Tuning an antibody against a bacterial response regulatory domain

The target was a response regulatory domain-containing protein from Pseudoalteromonadaceae, and the binder was an antibody Fv.

Target sequence: MANIVYLDDEKCLTDIFELVFEDSAHTIITFNHENDAIKHCQQSPPDIFFVDYRLESMLGDAVAHQLPHGIAVVLVTGDLKIESDFIFSHIINKPFKLDELVNVVEKLGANKHEN

Starting antibody: VH: EVQLQESGPSLVKPSQTLSLTCSVTGDSIKRRSWSWIRKFPGNKLEYMGYIRKNGKKIYHPSLKSRISITRDTSKNQYYLQLNSVTTEDTATYYCASARGRVWGAGTTVTVSS VL: DIVLTQSPATLSVTPGDSVSLSCRASQSVMKLFHWYQQKSHESPRLLIKYADIRASGIPSRFSGSGSGTDFTLSINSVETEDFGMYFCQQLASFLATFGGGTKLEIK

Backbone model:
């Protein structure tokens, strides 16, 4: 089981994300505002952080740069090209596919789960 | 493996409160979300509501004024309470994981004077 | 509210036939969509999760397809143990809803 955070300013997407994992043993916390997500992740670093690229006040890689090391960061983006110096564990293109979400969580969570 | 078992009365009088218990084995209920679902005569299913891992409760709007779903993590049980029942509440009641992976065997409740 | 419409209400077939059951959602549910089987005197059994993934222990003659609003459960070569009720469920809202069911019965 993994602790997972998803930041996206679109509430319908964060709700769907929660619903996908509702039957799992994973702990899901979602945020629609970048400052709330940053504060939470600095105090309680998750195992996996999913972040939207285009947020209301900043880009998702700028959010990721503010977080503690050791978090697997997954970029969720509708953009065709991403110019960033942040090294993401995975990039998901919008509209996201549910099987890709599940597979990414299982792969990245298995690495944490196996220790 | 996770197993669910409903228990409670099979007959309830109109205007009374229906109280059911779901006993869960094979997992800790605090780690998952748990639902109550009922099947009416005529084979219609209704998702009554569920209690989330974080303790938040989601209820069917038509039941919101009279339903309560609670849990006791020390007993590994969760509960349905449905107030002010009528004959239209006659159904088979199931406990299940929130998204339907595991179901109890069901318990038939008749509301009759 | 997301309404699920199952058709047909009853499907009469001979063992060995291949059949398809339909479920239509009033708005997109993506692939947050399950199929259940319920035989007489049993609880519902999850057949297909997330539109097209067979649940554990489900025979390969069952398959699901669809995304968005239109979903199909296919049974290739119906067996006698397959007769009963089939329900679809959407999970794209916190409060899930079910379709009205399709009865699969022997002709």
């Amino acid at each position: 089981m993994a602790n997972i955070v998803y930041l996206d300013d679109e509430k319908c997407l964060t709700d769907i994300f929660e619903l996908v994992f509702e039957d799992s043993a994973h702990t899901i916390i979602t945020f629609n505002h970048e400052n709330d997500a940053i504060k939470h992740c600095q105090q309680s670093p998750p195992d996996i952080f999913f972040v939207d690229y285009r947020l209301e006040s900043m880009l998702g890689d700028a959010v990721a740069h503010q977080l503690p090391h050791g978090i697997a960061v997954v970029l969720v983006t509708g953009d065709l090209k991403i110019e960033s110096d942040f090294i993401f564990s995975h990039i998901i293109n919008k509209p996201f596919k549910l099987d890709e979400l599940v597979n990414v969580v299982e792969k990245l969570g298995a690495n944490k789960h196996e220790n | 493996e996770v197993q669910l078992q409903e228990s409670g009365p099979s007959l309830v009088k109109p205007s009374q409160t229906l109280s059911l218990t779901c006993s869960v084995t094979g997992d800790s209920i605090k780690r998952r979300s748990w639902s109550w679902i009922r099947k009416f005569p005529g084979n219609k299913l209704e998702y009554m509501g569920y209690i989330r891992k974080n303790g938040k409760k989601i209820y069917h709007p038509s039941l919101k004024s009279r339903i309560s779903i609670t849990r006791d993590t020390s007993k590994n049980q969760y509960y349905l309470q449905l107030n002010s029942v009528t004959t239209e509440d006659t159904a088979t009641y199931y406990c299940a994981s929130a998204r339907g992976r595991v179901w109890g065997a069901g318990t038939t409740v008749t509301v009759s004077s | 509210d997301i309404v699920l419409t199952q058709s047909p209400a009853t499907l009469s077939v001979t063992p060995g036939d291949s059949v398809s059951l339909s479920c239509r959602a009033s708005q997109s549910v993506m692939k947050l969509f399950h199929w259940y089987q319920q035989k007489s005197h049993e609880s519902p059994r999850l057949l297909i999760k997330y539109a097209d993934i067979r649940a554990s222990g489900i025979p390969s003659r069952f398959s699901g397809s669809g995304s968005g609003t239109d979903f199909t459960l296919s049974i290739n070569s119906v067996e006698t143990e397959d007769f009963g009720m089939y329900f679809c469920q959407q999970l794209a809202s916190f409060l899930a809803t079910f379709g009205g069911g399709t009865k699969l019965e022997i002709k």

The site ran along a helix bearing Leu13, Asp15, Ile16, Glu18, Leu19 and Val20, into a loop with Glu22 and Asp23, and across to the stretch from Pro95 to Leu98. Antibody residues below are marked heavy-chain or light-chain and numbered sequentially along each chain; all others belong to the target.

Each design was built on the best one so far, called the baseline. All structures and binding effects were computed, and none was tested experimentally.

1. The first design was heavy-chain R101S with light-chain L32I. The arginine had only grazed Asp23, while the leucine lay against Ile16, Val20 and Leu98. In the model, the pair made the antibody far less sticky, and no reliable pose emerged. Isoleucine branches closer to the backbone and may have fitted that hydrophobic patch poorly, though losing a positive charge near Asp23 could also have mattered.

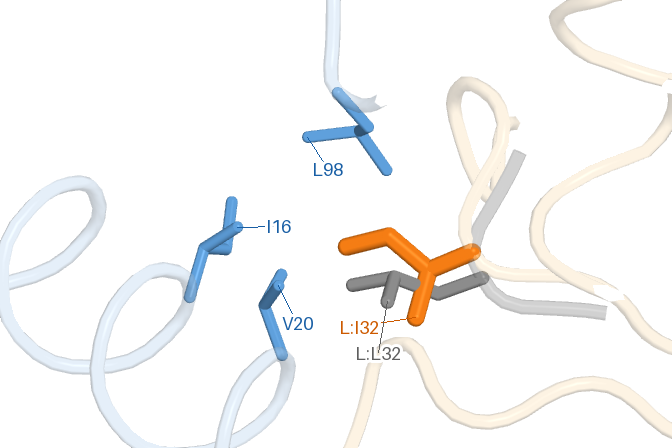
Light-chain L32I beside Ile16, Val20 and Leu98, with the old side chain gray, the new one orange and target residues blue. The close-ups each come from a single predicted structure, whose polar contacts are dashed; the description keeps to bonds found in a majority of the models.

2. Next came heavy-chain G100L and light-chain A92D, replacing small residues that brushed Asp23 and the Ile16/Leu19 pair, respectively. The edits were predicted to make binding much worse, and the complex could not be modelled with confidence. Aspartate is costly to bury beside hydrophobic side chains, and the CDR-H3 loop may have needed glycine's flexibility.

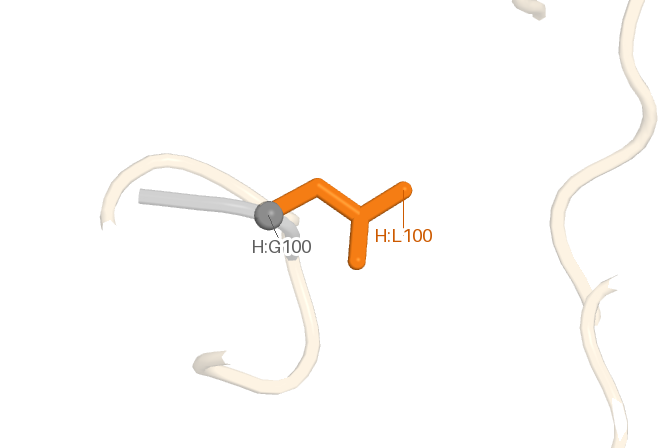
Heavy-chain G100L, with no target residue near enough to draw.

3. Heavy-chain S97Y, which replaced a hydrogen-bond partner of Asp23, was combined with light-chain L91H/S93G, both at the fringe of Leu19. Predicted affinity went down sharply, with no dependable pose. A tyrosine ring may not have fitted where serine did, but three simultaneous edits left the cause open.

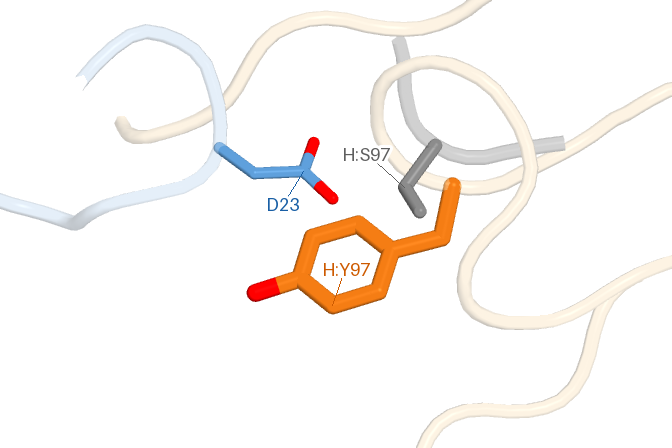
Heavy-chain S97Y near Asp23, with the variant laid onto the earlier design's pose.

4. Heavy-chain R52K changed an arginine that formed salt bridges with Glu18 and Glu22, and light-chain M30H changed a methionine resting on Leu98. This variant was expected to bind far more weakly and found no convincing placement. Lysine keeps the charge but lacks arginine's broad, forked tip, which may have been needed to span two glutamates. Histidine was also a more polar neighbor for Leu98.

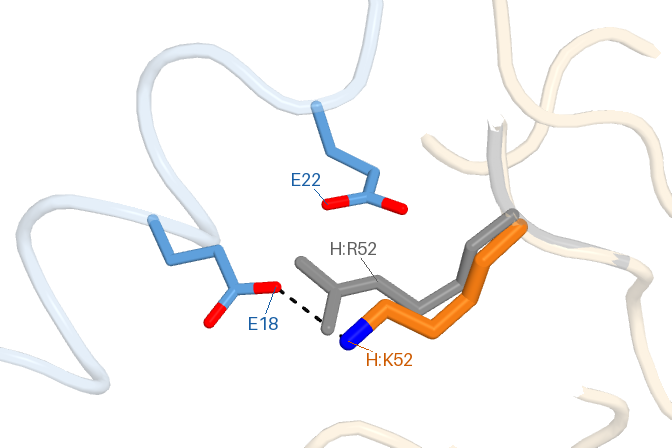
Heavy-chain R52K with Glu18 and Glu22.

5. In light-chain K31F/F94N, the original lysine had just reached Leu98, and the phenylalanine had covered Asp15, Glu18 and Leu19. The modelled antibody became much less sticky, and its position was uncertain. Asparagine probably could not replace the ring's broad contact with the helix, though the new phenylalanine may have caused trouble of its own.

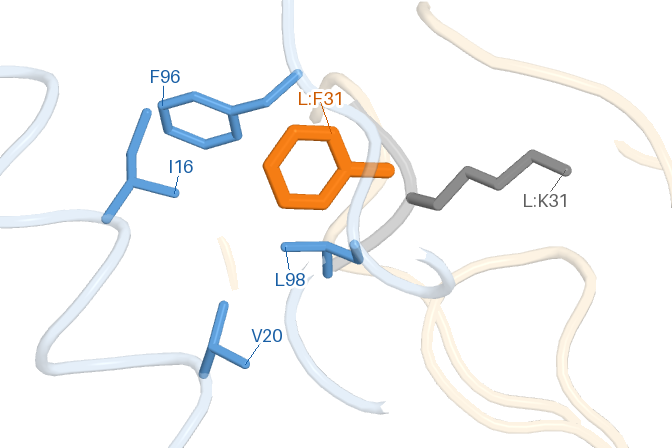
Light-chain K31F among Ile16, Val20, Phe96 and Leu98.

6. Heavy-chain R32T/A98N was joined by light-chain F94K. The arginine had hydrogen-bonded to the Asp23 backbone and touched Ala25, the alanine had skimmed Glu22 and Asp23, and the phenylalanine had lain on the helix. Binding was computed to be far worse, without a trustworthy pose. Lysine might seem suited to Asp15 and Glu18, but any attraction apparently failed to offset what the three edits removed.

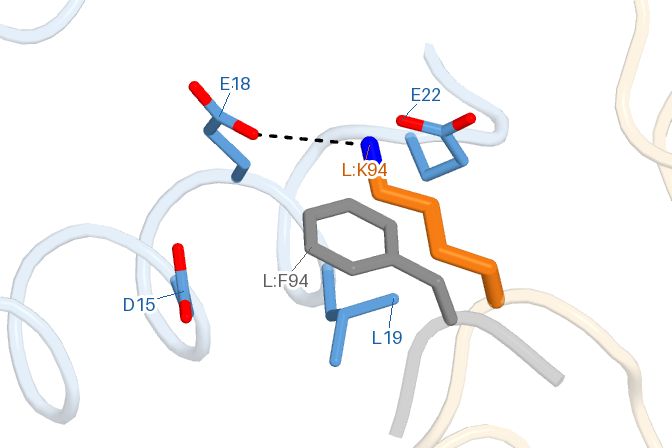
Light-chain F94K with Asp15, Glu18, Leu19 and Glu22.

7. Heavy-chain A98R/R99K swapped the alanine at the edge of Glu22 and Asp23, along with an arginine that leaned on both. Predicted affinity went up, and this became the baseline. Heavy-chain Arg98 formed a salt bridge with Glu22, while heavy-chain Lys99 kept only slight contact with Asp23. Nearby, heavy-chain Ser33 moved its hydrogen bond from Glu22 to Asp23, heavy-chain Lys53 traded a backbone bond at His26 for one at Asp23, and heavy-chain Arg32 lost its backbone bond. Extra positive charge plausibly suited this acidic loop, although the two edits were never separated.

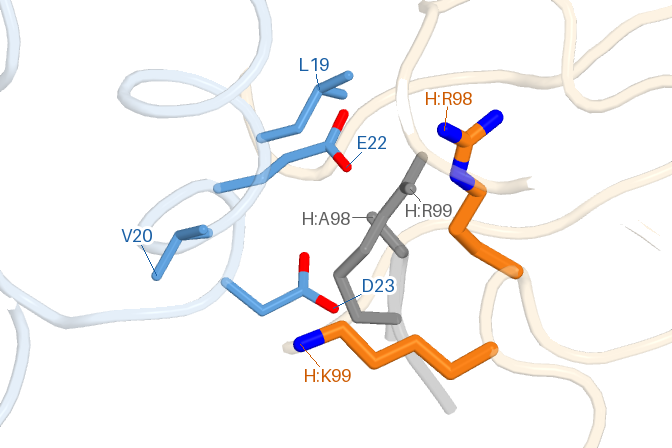
Heavy-chain A98R/R99K with Leu19, Val20, Glu22 and Asp23.

8. Heavy-chain S33Y replaced the serine now bonded to Asp23, and light-chain L91I altered a marginal contact with Leu19. The variant was predicted to bind much more poorly, with no settled pose. Tyrosine retains a hydroxyl but holds it much farther out, so it may have crowded the loop that serine fitted against.

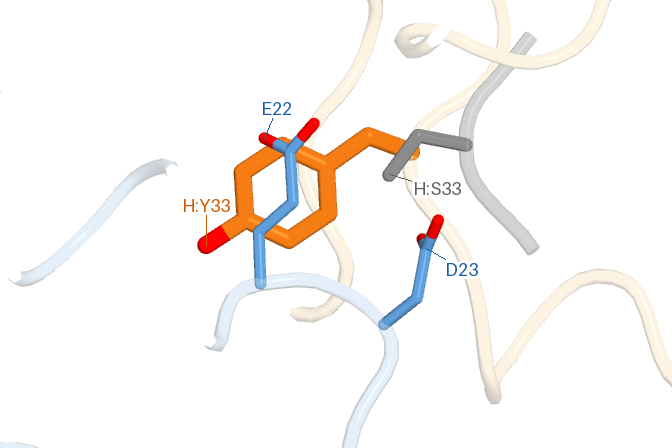
Heavy-chain S33Y beside Glu22 and Asp23.

9. Light-chain L91I returned with heavy-chain K53N, whose original lysine lay on Asp23 and bonded to the backbone of Asp23 and Ser24. The pair left the modelled antibody less sticky. The asparagine only grazed Glu22 and Asp23, heavy-chain Arg52 lost its salt bridge to Glu22, and the isoleucine still just reached Leu19. Thinner contact with the acidic loop was the likely cost. Since a pose survived here, the tyrosine looked the likelier problem in design 8.

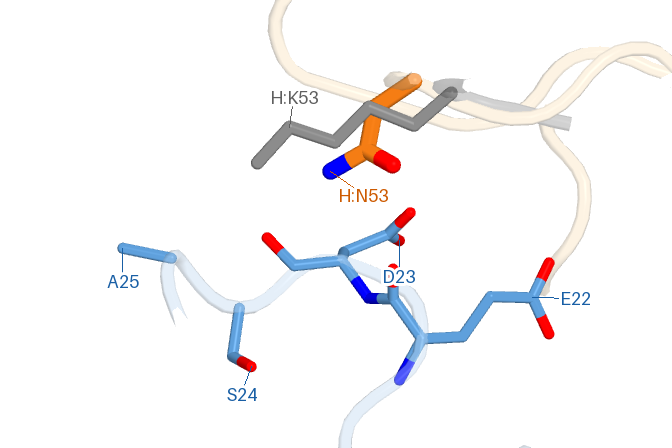
Heavy-chain K53N with Glu22, Asp23, Ser24 and Ala25.

10. Heavy-chain K53A cut back the same lysine, while light-chain F94M replaced the ring over Asp15, Glu18 and Leu19. The edits were expected to weaken binding greatly, and no reliable complex resulted. Alanine offers the loop little surface, and methionine, though hydrophobic, is not flat and rigid like phenylalanine. Either could have contributed.

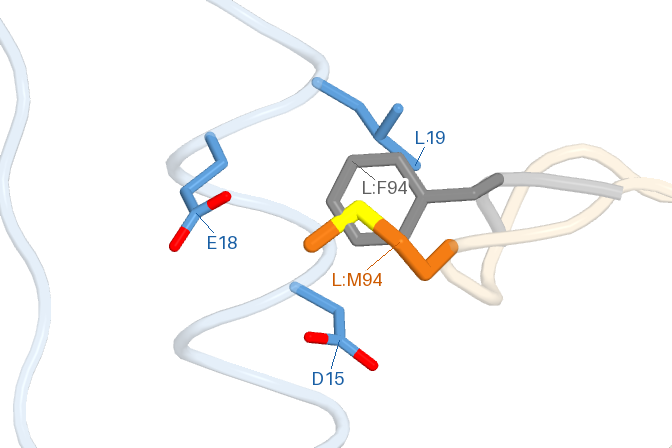
Light-chain F94M against Asp15, Glu18 and Leu19.

11. Heavy-chain Y50D/R52N changed two partners of Glu22: a tyrosine that touched and hydrogen-bonded to it, and the arginine that bridged it and Glu18. Predicted affinity fell steeply, and the pose became unreliable. Removing a positive charge and adding a negative one beside two glutamates probably turned attraction into repulsion.

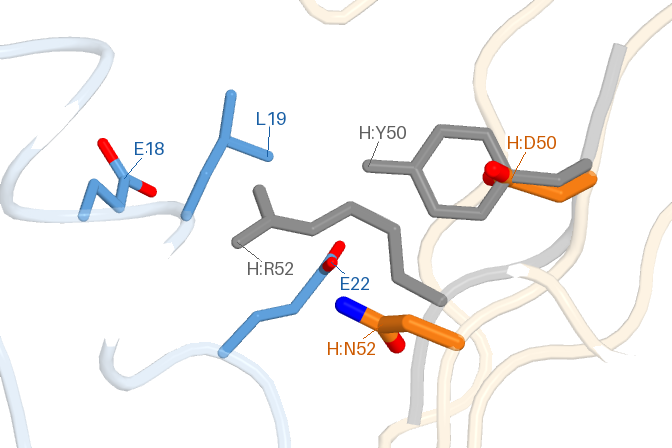
Heavy-chain Y50D/R52N with Glu18, Leu19 and Glu22, the variant laid onto the earlier design's pose.

12. Heavy-chain K53R, at the lysine bonded to Asp23 and Ser24, came with light-chain M30H/A92L. By now the methionine nestled against Ile16, Phe96 and Leu98, and the alanine against Ile16. The variant was computed to bind far worse and had no credible pose. Histidine may have suited the hydrophobic patch poorly, or leucine may have overfilled alanine's space; the arginine's part could not be read.

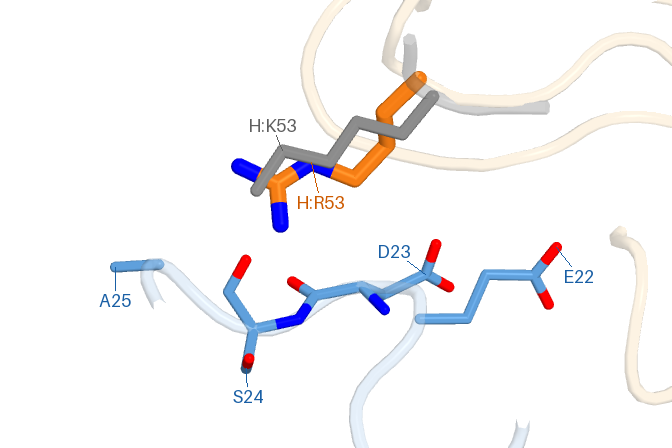
Heavy-chain K53R with Glu22, Asp23, Ser24 and Ala25, the variant laid onto the earlier design's pose.

13. Heavy-chain R31T and light-chain L91T changed two peripheral residues, which brushed Asp23 and Leu19, respectively. They made the antibody less sticky in the model. The heavy-chain threonine had no lasting target contact, and the light-chain one still skimmed Leu19. These small shifts explained little, though the lost positive charge may have counted.

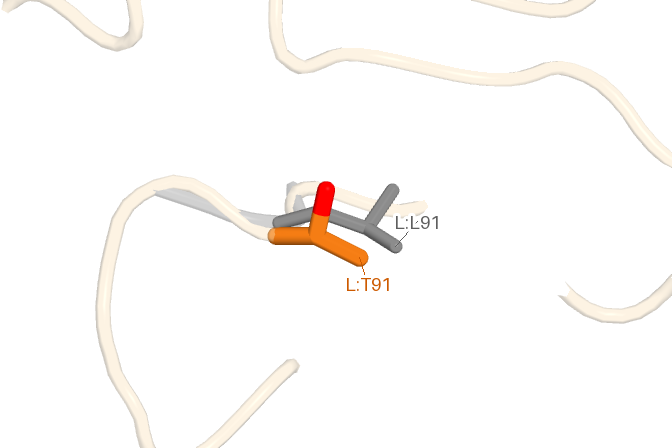
Light-chain L91T, with no target residue close enough to show.

14. Heavy-chain R32K/K53Y was combined with light-chain I53Q. The arginine had grazed Asp23, the lysine had bonded to the backbone of Asp23 and Ser24, and the isoleucine had made no steady contact. Binding was predicted to improve, and all three edits entered the baseline. Heavy-chain Tyr53 lay against Glu22, while the other two new residues left their contacts unchanged. Heavy-chain Ser33 regained its bond to Glu22, and heavy-chain Lys99 settled against that glutamate and bonded to its backbone, although heavy-chain Arg98 lost its salt bridge. Closer packing around Glu22 may have outweighed the losses, but no single edit could be credited.

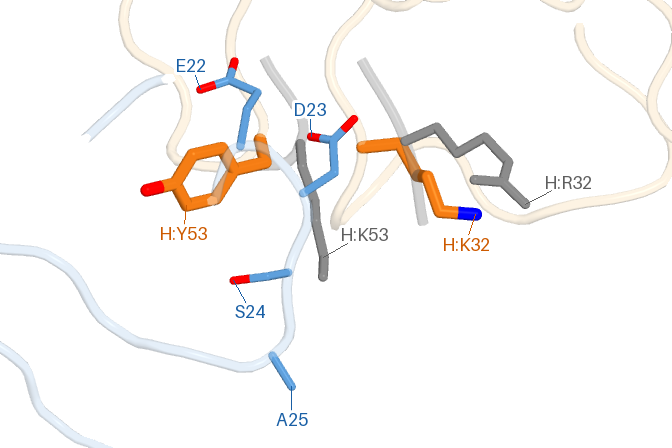
Heavy-chain R32K/K53Y with Glu22, Asp23, Ser24 and Ala25.

15. Light-chain S28F/K31Q replaced two CDR-L1 residues that only just reached Ile16 and Leu98, respectively. Predicted affinity rose, making this the new baseline. The phenylalanine spread over Leu13, Ile16 and Pro95, and the glutamine touched Leu98 and hydrogen-bonded to its backbone. Light-chain Leu32 shifted from Leu98 to Leu19, and light-chain Tyr50 came to rest on Leu98. Heavy-chain Arg98 recovered its Glu22 salt bridge, while heavy-chain Ser33 lost its bond there and heavy-chain Lys99 its packing. Together, the edits probably helped by covering more hydrophobic surface and adding a polar anchor beside it.

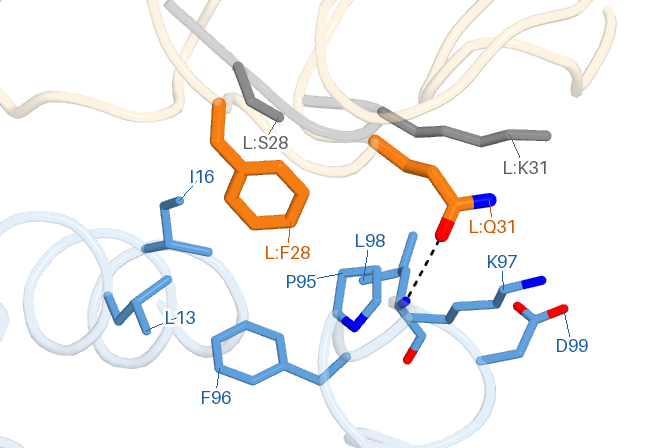
Light-chain S28F/K31Q with Leu13, Ile16, Pro95, Phe96, Lys97, Leu98 and Asp99.

16. Heavy-chain S33R replaced a serine holding Asp23 through both backbone and side chain, and light-chain F94D replaced the ring on the helix. This variant was expected to bind far less well, and no firm pose was found. Aspartate would have faced like charges at Asp15 and Glu18, while arginine, despite its complementary charge, may have been too large for serine's place.

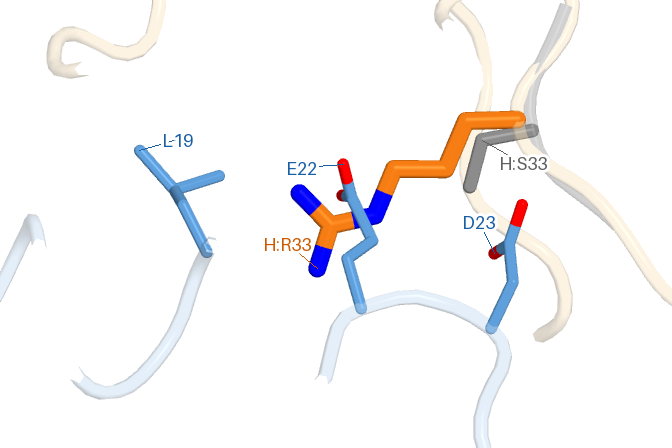
Heavy-chain S33R with Leu19, Glu22 and Asp23, the variant laid onto the earlier design's pose.

17. Heavy-chain Y53F removed the hydroxyl from the ring against Glu22, and light-chain S93D changed a serine at the margin of Leu19. The modelled antibody was about as sticky as before, so the baseline stayed. Phenylalanine kept the Glu22 contact, suggesting that the ring mattered more than the hydroxyl. The aspartate sat near the like charge of Asp15 without an evident penalty, unless the two edits offset each other.

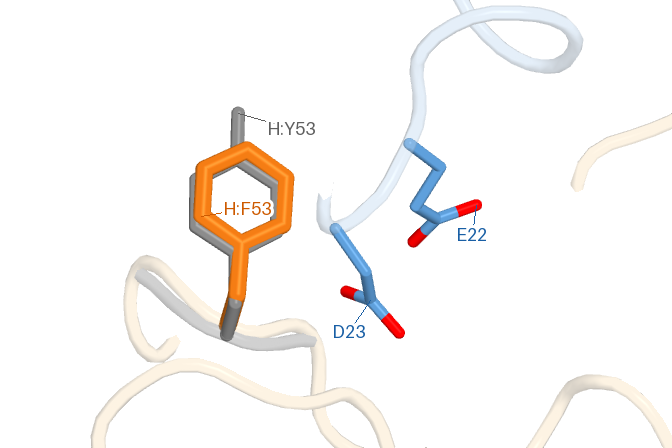
Heavy-chain Y53F beside Glu22 and Asp23.

18. Heavy-chain K99L replaced the lysine bonded to the Glu22 backbone, and light-chain F94N again replaced the ring over Asp15, Glu18 and Leu19. Binding was predicted to be much worse, with no dependable pose. Leucine's side chain offers neither charge nor a hydrogen bond, and the missing ring probably compounded that loss.

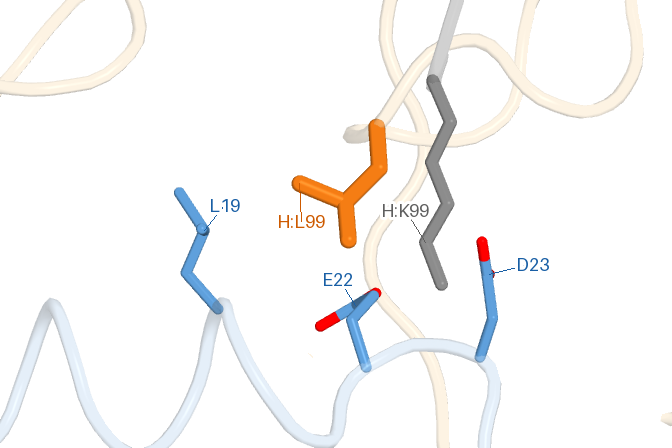
Heavy-chain K99L with Leu19, Glu22 and Asp23.

The best overall was design 15, carrying heavy-chain R32K/K53Y/A98R/R99K and light-chain S28F/K31Q/I53Q. Its interface was modelled with confidence, and it was predicted to bind far better than the start.

Final antibody: VH: EVQLQESGPSLVKPSQTLSLTCSVTGDSIKRKSWSWIRKFPGNKLEYMGYIRYNGKKIYHPSLKSRISITRDTSKNQYYLQLNSVTTEDTATYYCASRKGRVWGAGTTVTVSS VL: DIVLTQSPATLSVTPGDSVSLSCRASQFVMQLFHWYQQKSHESPRLLIKYADQRASGIPSRFSGSGSGTDFTLSINSVETEDFGMYFCQQLASFLATFGGGTKLEIK

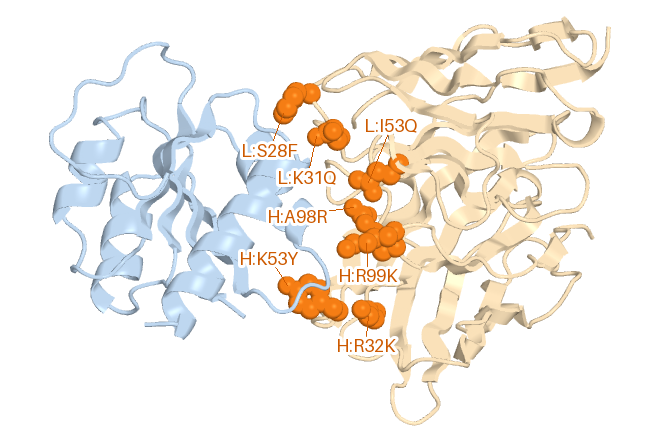
The final complex, with the target pale blue, the antibody pale orange and side chains that differ from the start as orange spheres.

Against the target's acidic residues, the predictions favored positive charges and hydrogen-bond donors. Heavy-chain Arg52 bridged Glu18 and Glu22, and heavy-chain Arg98, Tyr50 and Lys99 also converged on Glu22, with an aromatic ring at heavy-chain position 53 alongside. Asp23 was held by the small heavy-chain Ser33, with heavy-chain Lys32 resting against it.

On the hydrophobic side, they favored light-chain Phe28, Met30, Leu32 and the small Ala92 around Ile16, plus light-chain Gln31 for the Leu98 backbone. Light-chain Phe94 covered Asp15, Glu18 and Leu19, and every design that replaced it fared far worse, though always alongside other edits.

With the same caution about combined edits, the predictions argued against bulk at heavy-chain positions 33 and 97, short side chains at heavy-chain 53, negative charge facing Glu22, and polar replacements at light-chain 30 or 92. Even conservative swaps deserved care wherever a side chain already touched several target residues.